The target was the DUF1652 domain-containing protein from Pseudomonas.

Target sequence: MKNGLESAGRALSYGLQPYRVDCRRDSPATLVAQIFHPQEPLLLIRINLTNEEANNPFKLNATVTRLRSQLDALAAYVSSVVLADGEERCLRA

Starting antibody Fv, numbered sequentially along each chain: VH: EVQLLESGPELVRLGASVKVSCKASGYDLTILGVYWVKQSHGKSLEWIGYINTLFDNISYNQKFKGKATLTVDKSSSTAFMHLNSLTSEDSAVYYCARDPEFTPLAGDSDYWGQGTSVTVSS VL: DIVMTQAAPSVPVTPGESVSISCRSSKSLVFSGGNNYLYWFLQRPGQSPQLLIYRASNRLSGVPDRFSGSGSGTAFTLRISKVEAEDVGVYYCMQDVEDPYTFGGGTKLDVK

Predicted complex (target, then binder):
Amino acid sequence: MKNGLESAGRALSYGLQPYRVDCRRDSPATLVAQIFHPQEPLLLIRINLTNEEANNPFKLNATVTRLRSQLDALAAYVSSVVLADGEERCLRA
Amino acid sequence: EVQLLESGPELVRLGASVKVSCKASGYDLTILGVYWVKQSHGKSLEWIGYINTLFDNISYNQKFKGKATLTVDKSSSTAFMHLNSLTSEDSAVYYCARDPEFTPLAGDSDYWGQGTSVTVSS
Amino acid sequence: DIVMTQAAPSVPVTPGESVSISCRSSKSLVFSGGNNYLYWFLQRPGQSPQLLIYRASNRLSGVPDRFSGSGSGTAFTLRISKVEAEDVGVYYCMQDVEDPYTFGGGTKLDVK
Repeated sequence: MKNGLESAGRALSYGLQPYRVDCRRDSPATLVAQIFHPQEPLLLIRINLTNEEANNPFKLNATVTRLRSQLDALAAYVSSVVLADGEERCLRA
Repeated sequence: EVQLLESGPELVRLGASVKVSCKASGYDLTILGVYWVKQSHGKSLEWIGYINTLFDNISYNQKFKGKATLTVDKSSSTAFMHLNSLTSEDSAVYYCARDPEFTPLAGDSDYWGQGTSVTVSS
Repeated sequence: DIVMTQAAPSVPVTPGESVSISCRSSKSLVFSGGNNYLYWFLQRPGQSPQLLIYRASNRLSGVPDRFSGSGSGTAFTLRISKVEAEDVGVYYCMQDVEDPYTFGGGTKLDVK
């Protein structure tokens, strides 16, 4: 595998849809992935990956699974805040 | 109503340690992270690091690795910054702040603690 | 580390005048979707910093229309039209494209 960055970036982007992922090399030993909200230019989290985490399919898949769960929790919180705000305005009008 | 309330001023001896607290109310500290900023007298702002327990993510400015340790107590909704081996260069005001990326979600303002003054004396 | 440079450490201004505050970065702040991850803060005397502009040009709700942000890539400008006495303080730019987040040195707006 000549470029683990491209492979890891594709796996993260695919596994984390609909979230948007930009992955870049941070150092010879590490990658950085930035994960964004599906529609808004909102940075949700920045994570660091070692070359081992990025190049080991088992570790990378475990990372994707964990991140999806975490991102879904964040998205649910965001939805609850937006809904509560809209409902409050409506009830007071 | 989002609020970040920091602990009060600290006067500490050279070589000692101090722990600054930042209590979050009005939002879920287990979902949205905080970052910490140092401001020395007459100087700019320096980012110390970031902690978000939802993602098990702690990131430090390399300048503060070994100096600062960031933690969160989920049960009390309080973030902490521990500074060790204090020197006169550590005398500053320390702020906690919520990630500005989430400010549009939390209404019409960003959220910063009021600042904690740490004074290191010999 | 991305170096953020505010060349003017202070700018004197008379109330009612307009002013521009410049910020440059050592590296492009453009990331996902072409957005510029540049923020402007105001720190009034004795207060915590407060966010004015996020992602280069988006005014935070409640910030007066006289504040506007522009620029892209490595060069950014905060414009304040019709400066008021309450605008006194130090203006900082900041990036969060990569760790560590870094601030400019600040530009003091000295309202006469």

All structures and mutation effects described here were predicted by computation, not measured.

## Variant 1: VH F102L + VL D99E

VH F102, in CDR-H3, lay against target L42, L44 and L74, while VL D99, in CDR-L3, formed a salt bridge with target R46. The sequence containing VH F102L + VL D99E was predicted to bind about as tightly as the start, which remained the working design.

The leucine only grazed target L42 and V78, and the glutamate lost the salt bridge. VL Y101 gained a hydrogen bond and packing with target R46, which may have compensated.

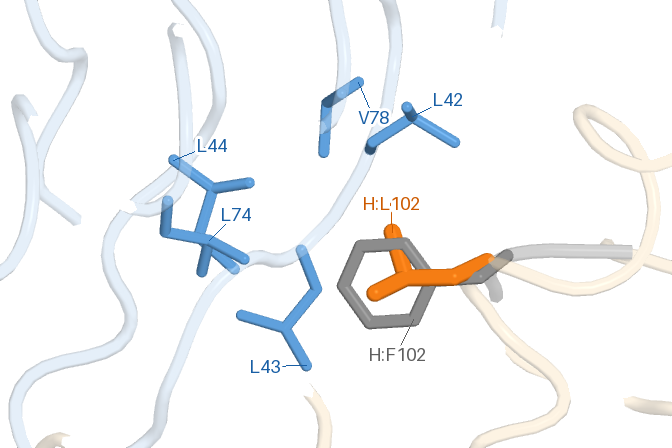
VH F102L near target L42, L44, L74 and V78, with the old side chain gray, the new one orange and target residues blue. The close-ups each come from a single predicted structure, whose polar contacts are dashed; the text counts only contacts that most of the models share.

## Variant 2: VL F31Q + VL V97Y

VL F31, in CDR-L1, covered target strand residues D22, Q34 and F36, and VL V97 made backbone hydrogen bonds to target R24, Q34 and R46. Under these mutations, predicted binding was essentially unaffected, and neither was kept.

The glutamine hydrogen-bonded to target Q34, perhaps offsetting lost packing. The tyrosine made only glancing contact, and VL S32 let go of target R20 and F36.

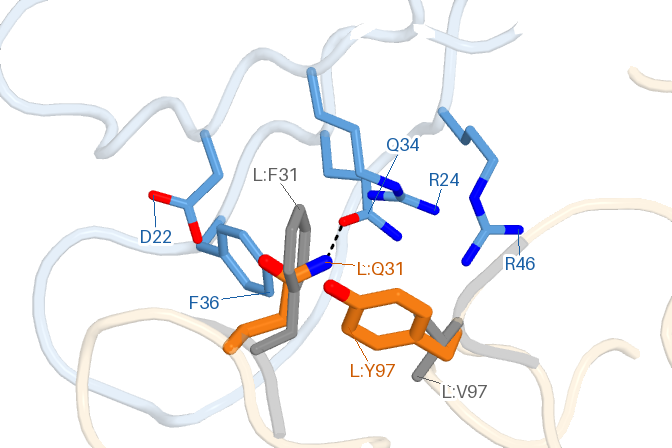
VL F31Q + VL V97Y near target D22, R24, Q34, F36 and R46.

## Variant 3: VH Y27G + VH F102Y

VH Y27, in CDR-H1, brushed target Y77, and VH F102 sat among target L42, L44 and L74. With both mutations installed, the antibody was predicted to be a far inferior binder, so they were dropped.

No reliable binding mode emerged. Glycine may have loosened CDR-H1, or the added hydroxyl may have suited the leucine patch poorly.

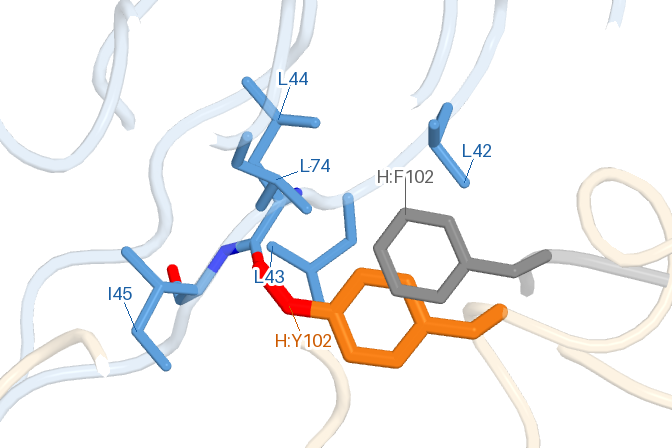
VH F102Y near target L42, L44 and L74.

## Variant 4: VL F31S + VL N35S

In CDR-L1, VL F31 contacted target D22, Q34 and F36, and VL N35 rested on target P41. The sequence containing both serines bound with about the same predicted tightness and was set aside.

VL S31 still reached target F36, while VL S35 only skimmed target P41. As in variant 2, the ring at VL 31 appeared dispensable.

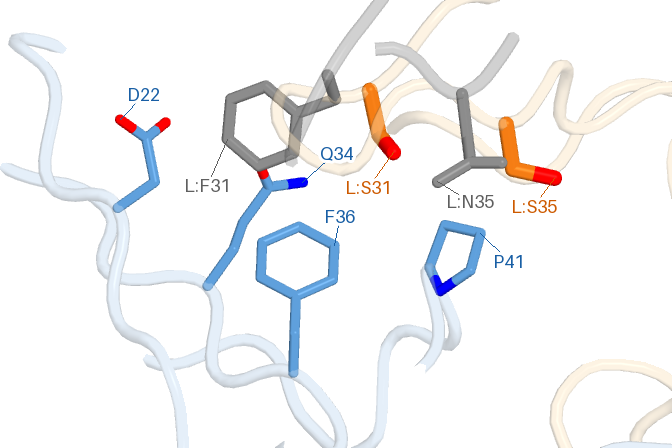
VL F31S + VL N35S near target D22, Q34, F36 and P41.

## Variant 5: VH Y50F + VH F55V

In CDR-H2, VH Y50 had no stable target contact, whereas VH F55 nestled between target strand residue I45 and helix residues Q70, L71 and L74. Under this pair, predicted binding was far worse, and the working design stood.

The complex could not be modelled with confidence. Valine was probably too short to fill the space between strand and helix, although losing the VH Y50 hydroxyl could also have mattered.

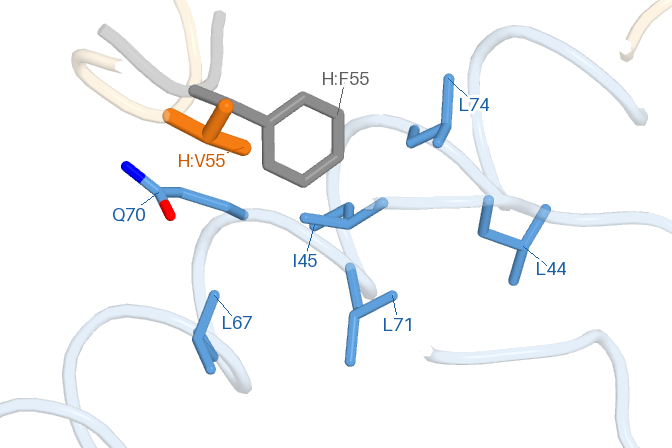
VH F55V near target I45, Q70, L71 and L74.

## Variant 6: VL R55N + VL Y101D

VL R55, in CDR-L2, leaned on target P41 and hydrogen-bonded to its backbone, while VL Y101 lightly touched target R46. With these mutations installed, the antibody was expected to be a roughly equivalent binder, and they were not retained.

Asparagine preserved the hydrogen bond, but the aspartate found no lasting partner. New packing against target H37 and L42 may have balanced losses that included the salt bridge from VL E98 to target R24.

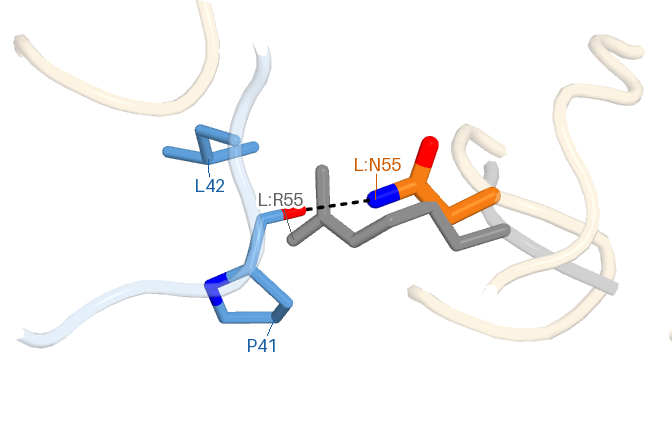
VL R55N near target P41 and L42.

## Variant 7: VH I31P + VL V97T

VH I31, in CDR-H1, touched target L74 and Y77, and the VL V97 backbone bonded to target R24, Q34 and R46. The sequence containing this pair was predicted to bind far more loosely and was discarded.

No dependable structure showed why. Proline may have distorted CDR-H1, a plausible cause since VL 97 had tolerated tyrosine, but threonine was not tested alone.

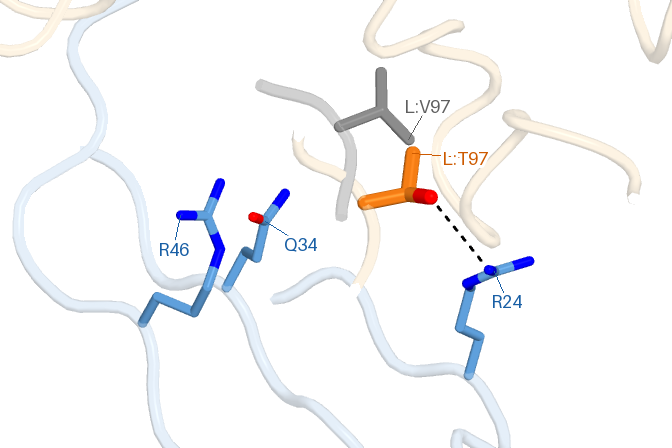
VL V97T near target R24, Q34 and R46.

## Variant 8: VH I31F + VH N57Q

VH I31 met the target helix at L74 and Y77, while VH N57 lay on target I45 and hydrogen-bonded to the target R46 backbone. Under VH I31F + VH N57Q, predicted binding was better, and this became the working design.

Phenylalanine kept the helix contacts and added target A73, while glutamine preserved those of asparagine. Broader nonpolar coverage of the helix was a likely benefit, though neither mutation was isolated. Contacts also changed elsewhere: VL Y37 gained a hydrogen bond to target Q34, and VH E101 lost its bond to target L43.

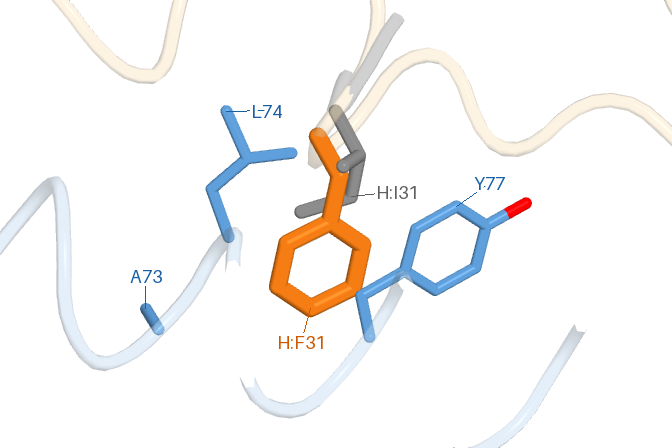
VH I31F near target A73, L74 and Y77.

## Variant 9: VH Y27I + VH L54D

VH Y27 grazed target Y77, and VH L54, in CDR-H2, contacted target L74 while its backbone bonded to target Q70. With both mutations installed, the antibody was modelled as a far inferior binder, and neither was kept.

Its placement on the target was uncertain. A charge beside nonpolar target L74 would probably be costly, and VH Y27 may also have supported its own loop.

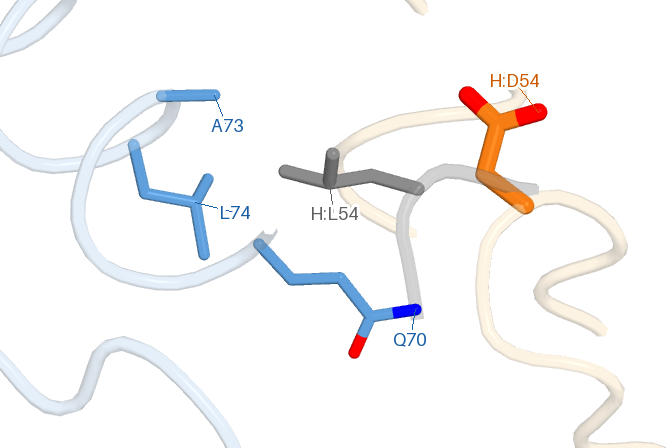
VH L54D near target Q70, A73 and L74.

## Variant 10: VH P104E + VL Y101W

VH P104, in CDR-H3, had no persistent target contact, and VL Y101, in CDR-L3, only brushed target R46. The sequence containing this pair was predicted to bind more tightly and became the working design.

The glutamate likewise made no stable contact, and the tryptophan still only brushed target R46. The contacts did not explain the gain.

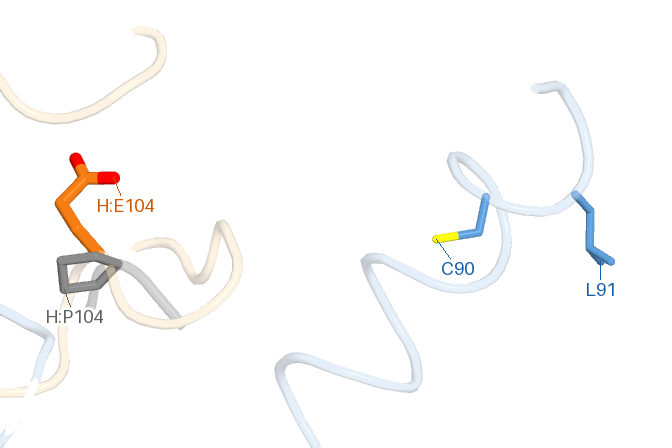
VH P104E near target C90 and L91.

## Variant 11: VH L32N + VH F55I

VH L32 rested against target Y77, and VH F55 filled the site lined by target I45, L67, Q70, L71 and L74. Under these mutations, computed binding was far worse, so both were dropped.

No trustworthy complex resulted. Like valine, branched isoleucine may have been a poor substitute for the flat ring, while polar asparagine may have weakened packing against target Y77.

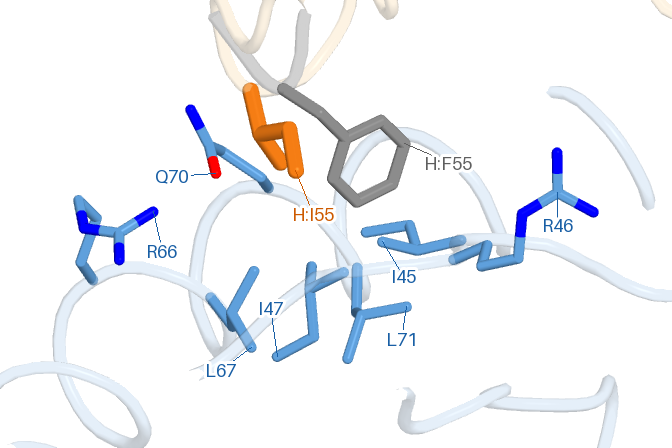
VH F55I near target I45, L67, Q70 and L71.

## Variant 12: VH F31A + VL Y37I

VH F31 spanned target A73, L74 and Y77, and VL Y37, in CDR-L1, lay against target Q34. With this pair installed, the antibody was predicted to be a far inferior binder, leaving the working design unchanged.

Alanine reached only target Y77, and isoleucine had no lasting contact. This fitted a need for bulk at VH 31, but the loss of either ring could have contributed.

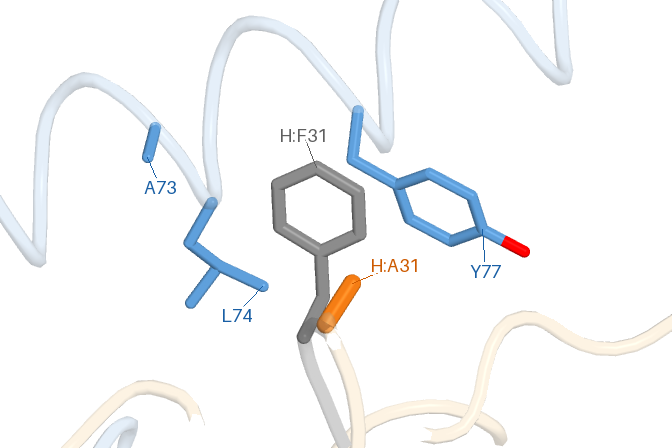
VH F31A near target A73, L74 and Y77.

## Variant 13: VH Y50Q + VL Y37N

VH Y50 skimmed target I45, while VL Y37 contacted target Q34. The sequence containing both mutations was expected to bind more loosely and was not kept.

Neither amide held a target contact, and the antibody shifted position. The tyrosines may have helped seat it in a way that smaller polar side chains could not.

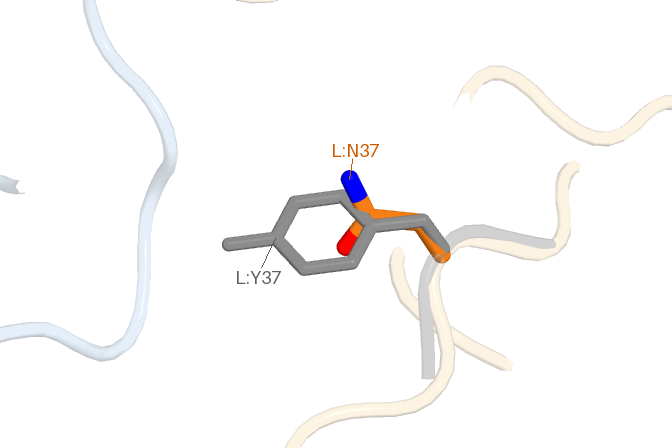
VL Y37N, with the old binder overlaid on the new pose and no target residue close enough to draw.

## Variant 14: VH N52G + VH A106L

VH N52 lightly touched target I45, as VH A106 did target V81 and D85. Under this pair, predicted binding was worse, and the working design stood.

Leucine packed against target V78 and V81, but the antibody moved. VH F31 lost target L74, and VH F102 lost target L42 and L44. The added bulk, or a more flexible CDR-H2, may have cost more established packing than the new contacts repaid.

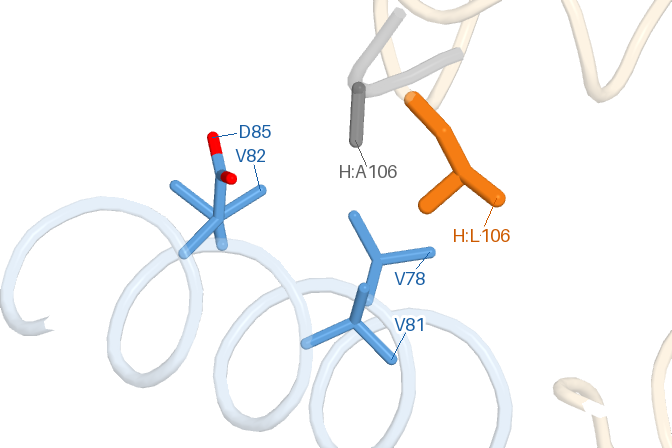
VH A106L near target V78, V81, V82 and D85.

## Variant 15: VH T103A + VL N35Y

In the working design, neither VH T103 nor VL N35 held a stable target contact. With both mutations installed, the antibody was predicted to be a superior binder, and they were carried forward.

The tyrosine settled against target P41, while the alanine stayed without a partner. VH E101 regained its bond to the target L43 backbone, though VL S32 lost a bond to target D22. Aromatic rings often stack well on proline, offering a likely reason, but an indirect effect of alanine on CDR-H3 remained possible.

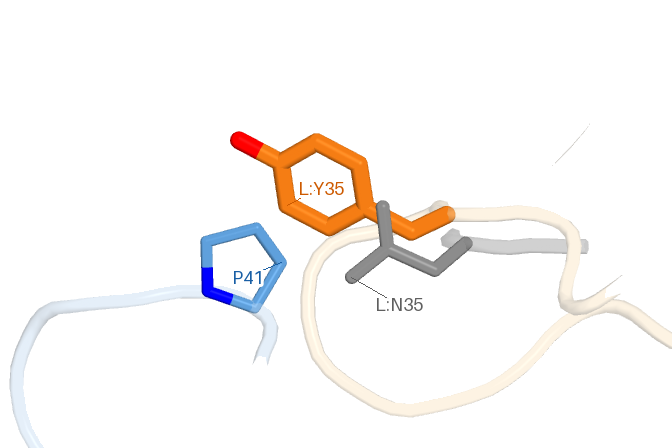
VL N35Y near target P41, with the old binder overlaid on the new pose.

## Variant 16: VH L54W + VH F102Y

VH L54 touched target L74 and made a backbone bond to target Q70, while VH F102 contacted target L44, L74 and V78. The sequence containing this pair was predicted to bind far more loosely and was rejected.

Tryptophan lay against target Q70 and A73, and tyrosine contacted target L42 and L44, bonding to the latter's backbone. Both lost target L74, and VL Y35 lost target P41. New hydrogen bonds apparently did not replace that nonpolar packing. VH F102Y had now appeared in two poor variants, though never alone.

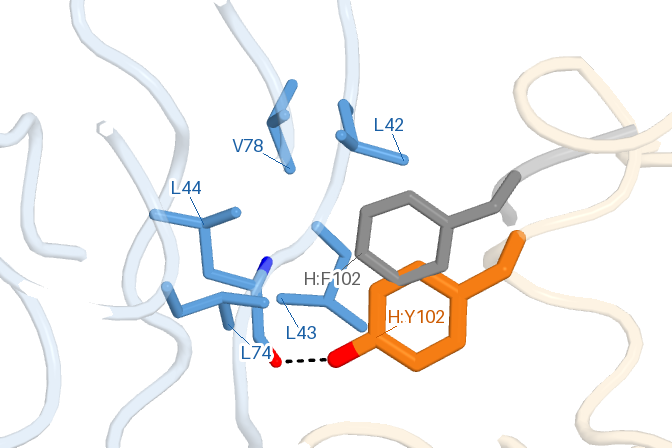
VH F102Y near target L42, L44, L74 and V78.

## Variant 17: VL K27R + VL V30Q

In CDR-L1, VL K27 grazed target R24 and D26, and VL V30 had no consistent contact. Under these mutations, predicted binding was better, and both entered the working design.

Arginine hydrogen-bonded to the target R25 backbone, and the backbones of VL Q30 and VL S32 bonded to target R24 and R20, respectively. Since these bonds involved main-chain atoms, the pair may have aligned the loop better along the target strand.

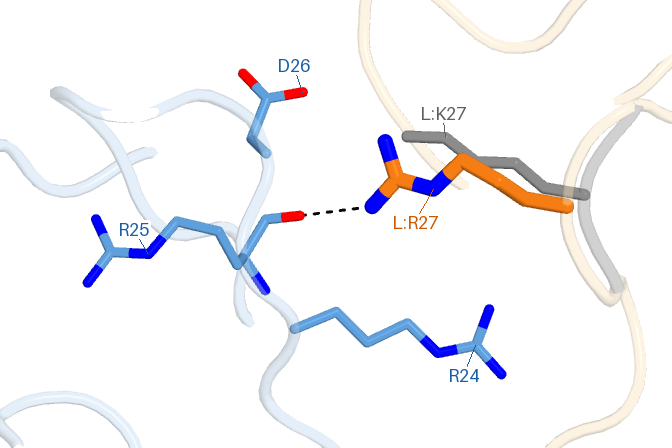
VL K27R near target R24, R25 and D26.

## Variant 18: VH F55W + VL D99S

VH F55 sat among target I45, L67, Q70, L71 and L74, and VL D99 hydrogen-bonded to target N48. With this pair installed, the antibody was predicted to be a far inferior binder, and neither mutation was adopted.

The binding mode changed: tryptophan lay against target I47, T63, R66 and L67, serine bonded to target D26, and VH F31 and VH L32 lost target Y77. Tryptophan was probably too large for the original site, although serine may have contributed to the shift.

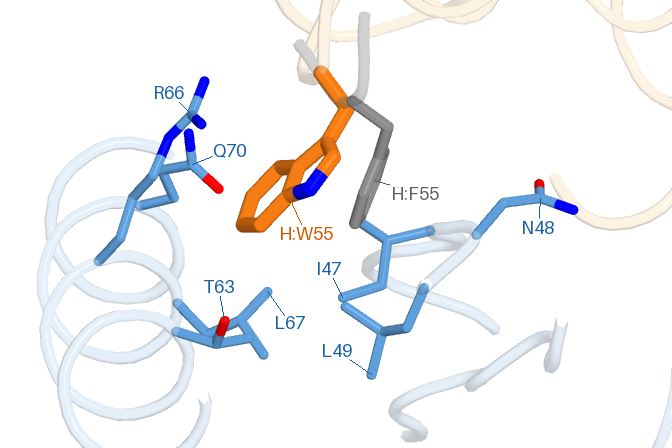
VH F55W near target I47, T63, R66 and L67, with the old binder overlaid on the new pose.

## The resulting design

Variant 17 was the best overall, with predicted binding far better than the start. It carried VH I31F + N57Q + T103A + P104E and VL K27R + V30Q + N35Y + Y101W, and its interface was modelled with confidence.

Final sequence: VH: EVQLLESGPELVRLGASVKVSCKASGYDLTFLGVYWVKQSHGKSLEWIGYINTLFDQISYNQKFKGKATLTVDKSSSTAFMHLNSLTSEDSAVYYCARDPEFAELAGDSDYWGQGTSVTVSS VL: DIVMTQAAPSVPVTPGESVSISCRSSRSLQFSGGYNYLYWFLQRPGQSPQLLIYRASNRLSGVPDRFSGSGSGTAFTLRISKVEAEDVGVYYCMQDVEDPWTFGGGTKLDVK

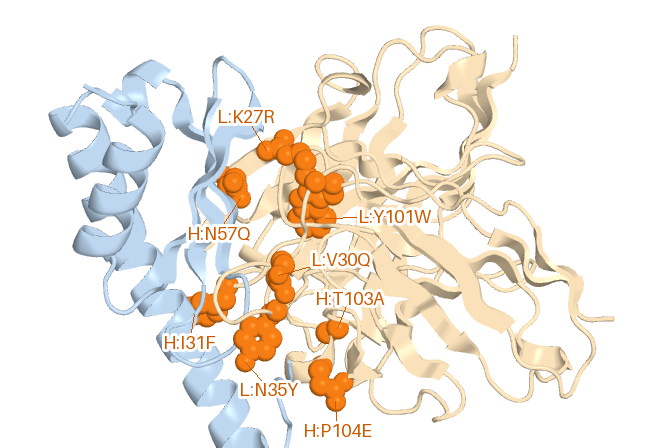
The whole final complex, with the target pale blue, the binder pale orange and side chains that differ from the start as orange spheres.

The predictions favored nonpolar VH side chains against the target helix and neighboring strand: phenylalanine at VH 31 over target A73 and Y77, leucines at VH 32 and 54, and phenylalanines at VH 55 and 102. Leucine was tolerated at VH 102, whereas every variant replacing VH F55 fared far worse. Polar VH Q57 and E101 bonded to the target backbone, and acidic VH D99 and VL D96 paired with target R46.

In VL, they favored tyrosines at 35 and 37 around target P41, with arginine at 27 and glutamine at 30 beside target R24 and R25. VH E104 with VL W101 was also preferred, the tryptophan finally resting on target R46. VL 31 and 55 accepted polar replacements.

The predictions argued against shrinking VH 31 or VL 37, resizing VH 55, putting charge or extra bulk at VH 54, adding a hydroxyl at VH 102, or replacing VH Y27 or Y50. Each warning rested on paired mutations. More broadly, new contacts were not favored when they came at the expense of packing around target L74 and Y77.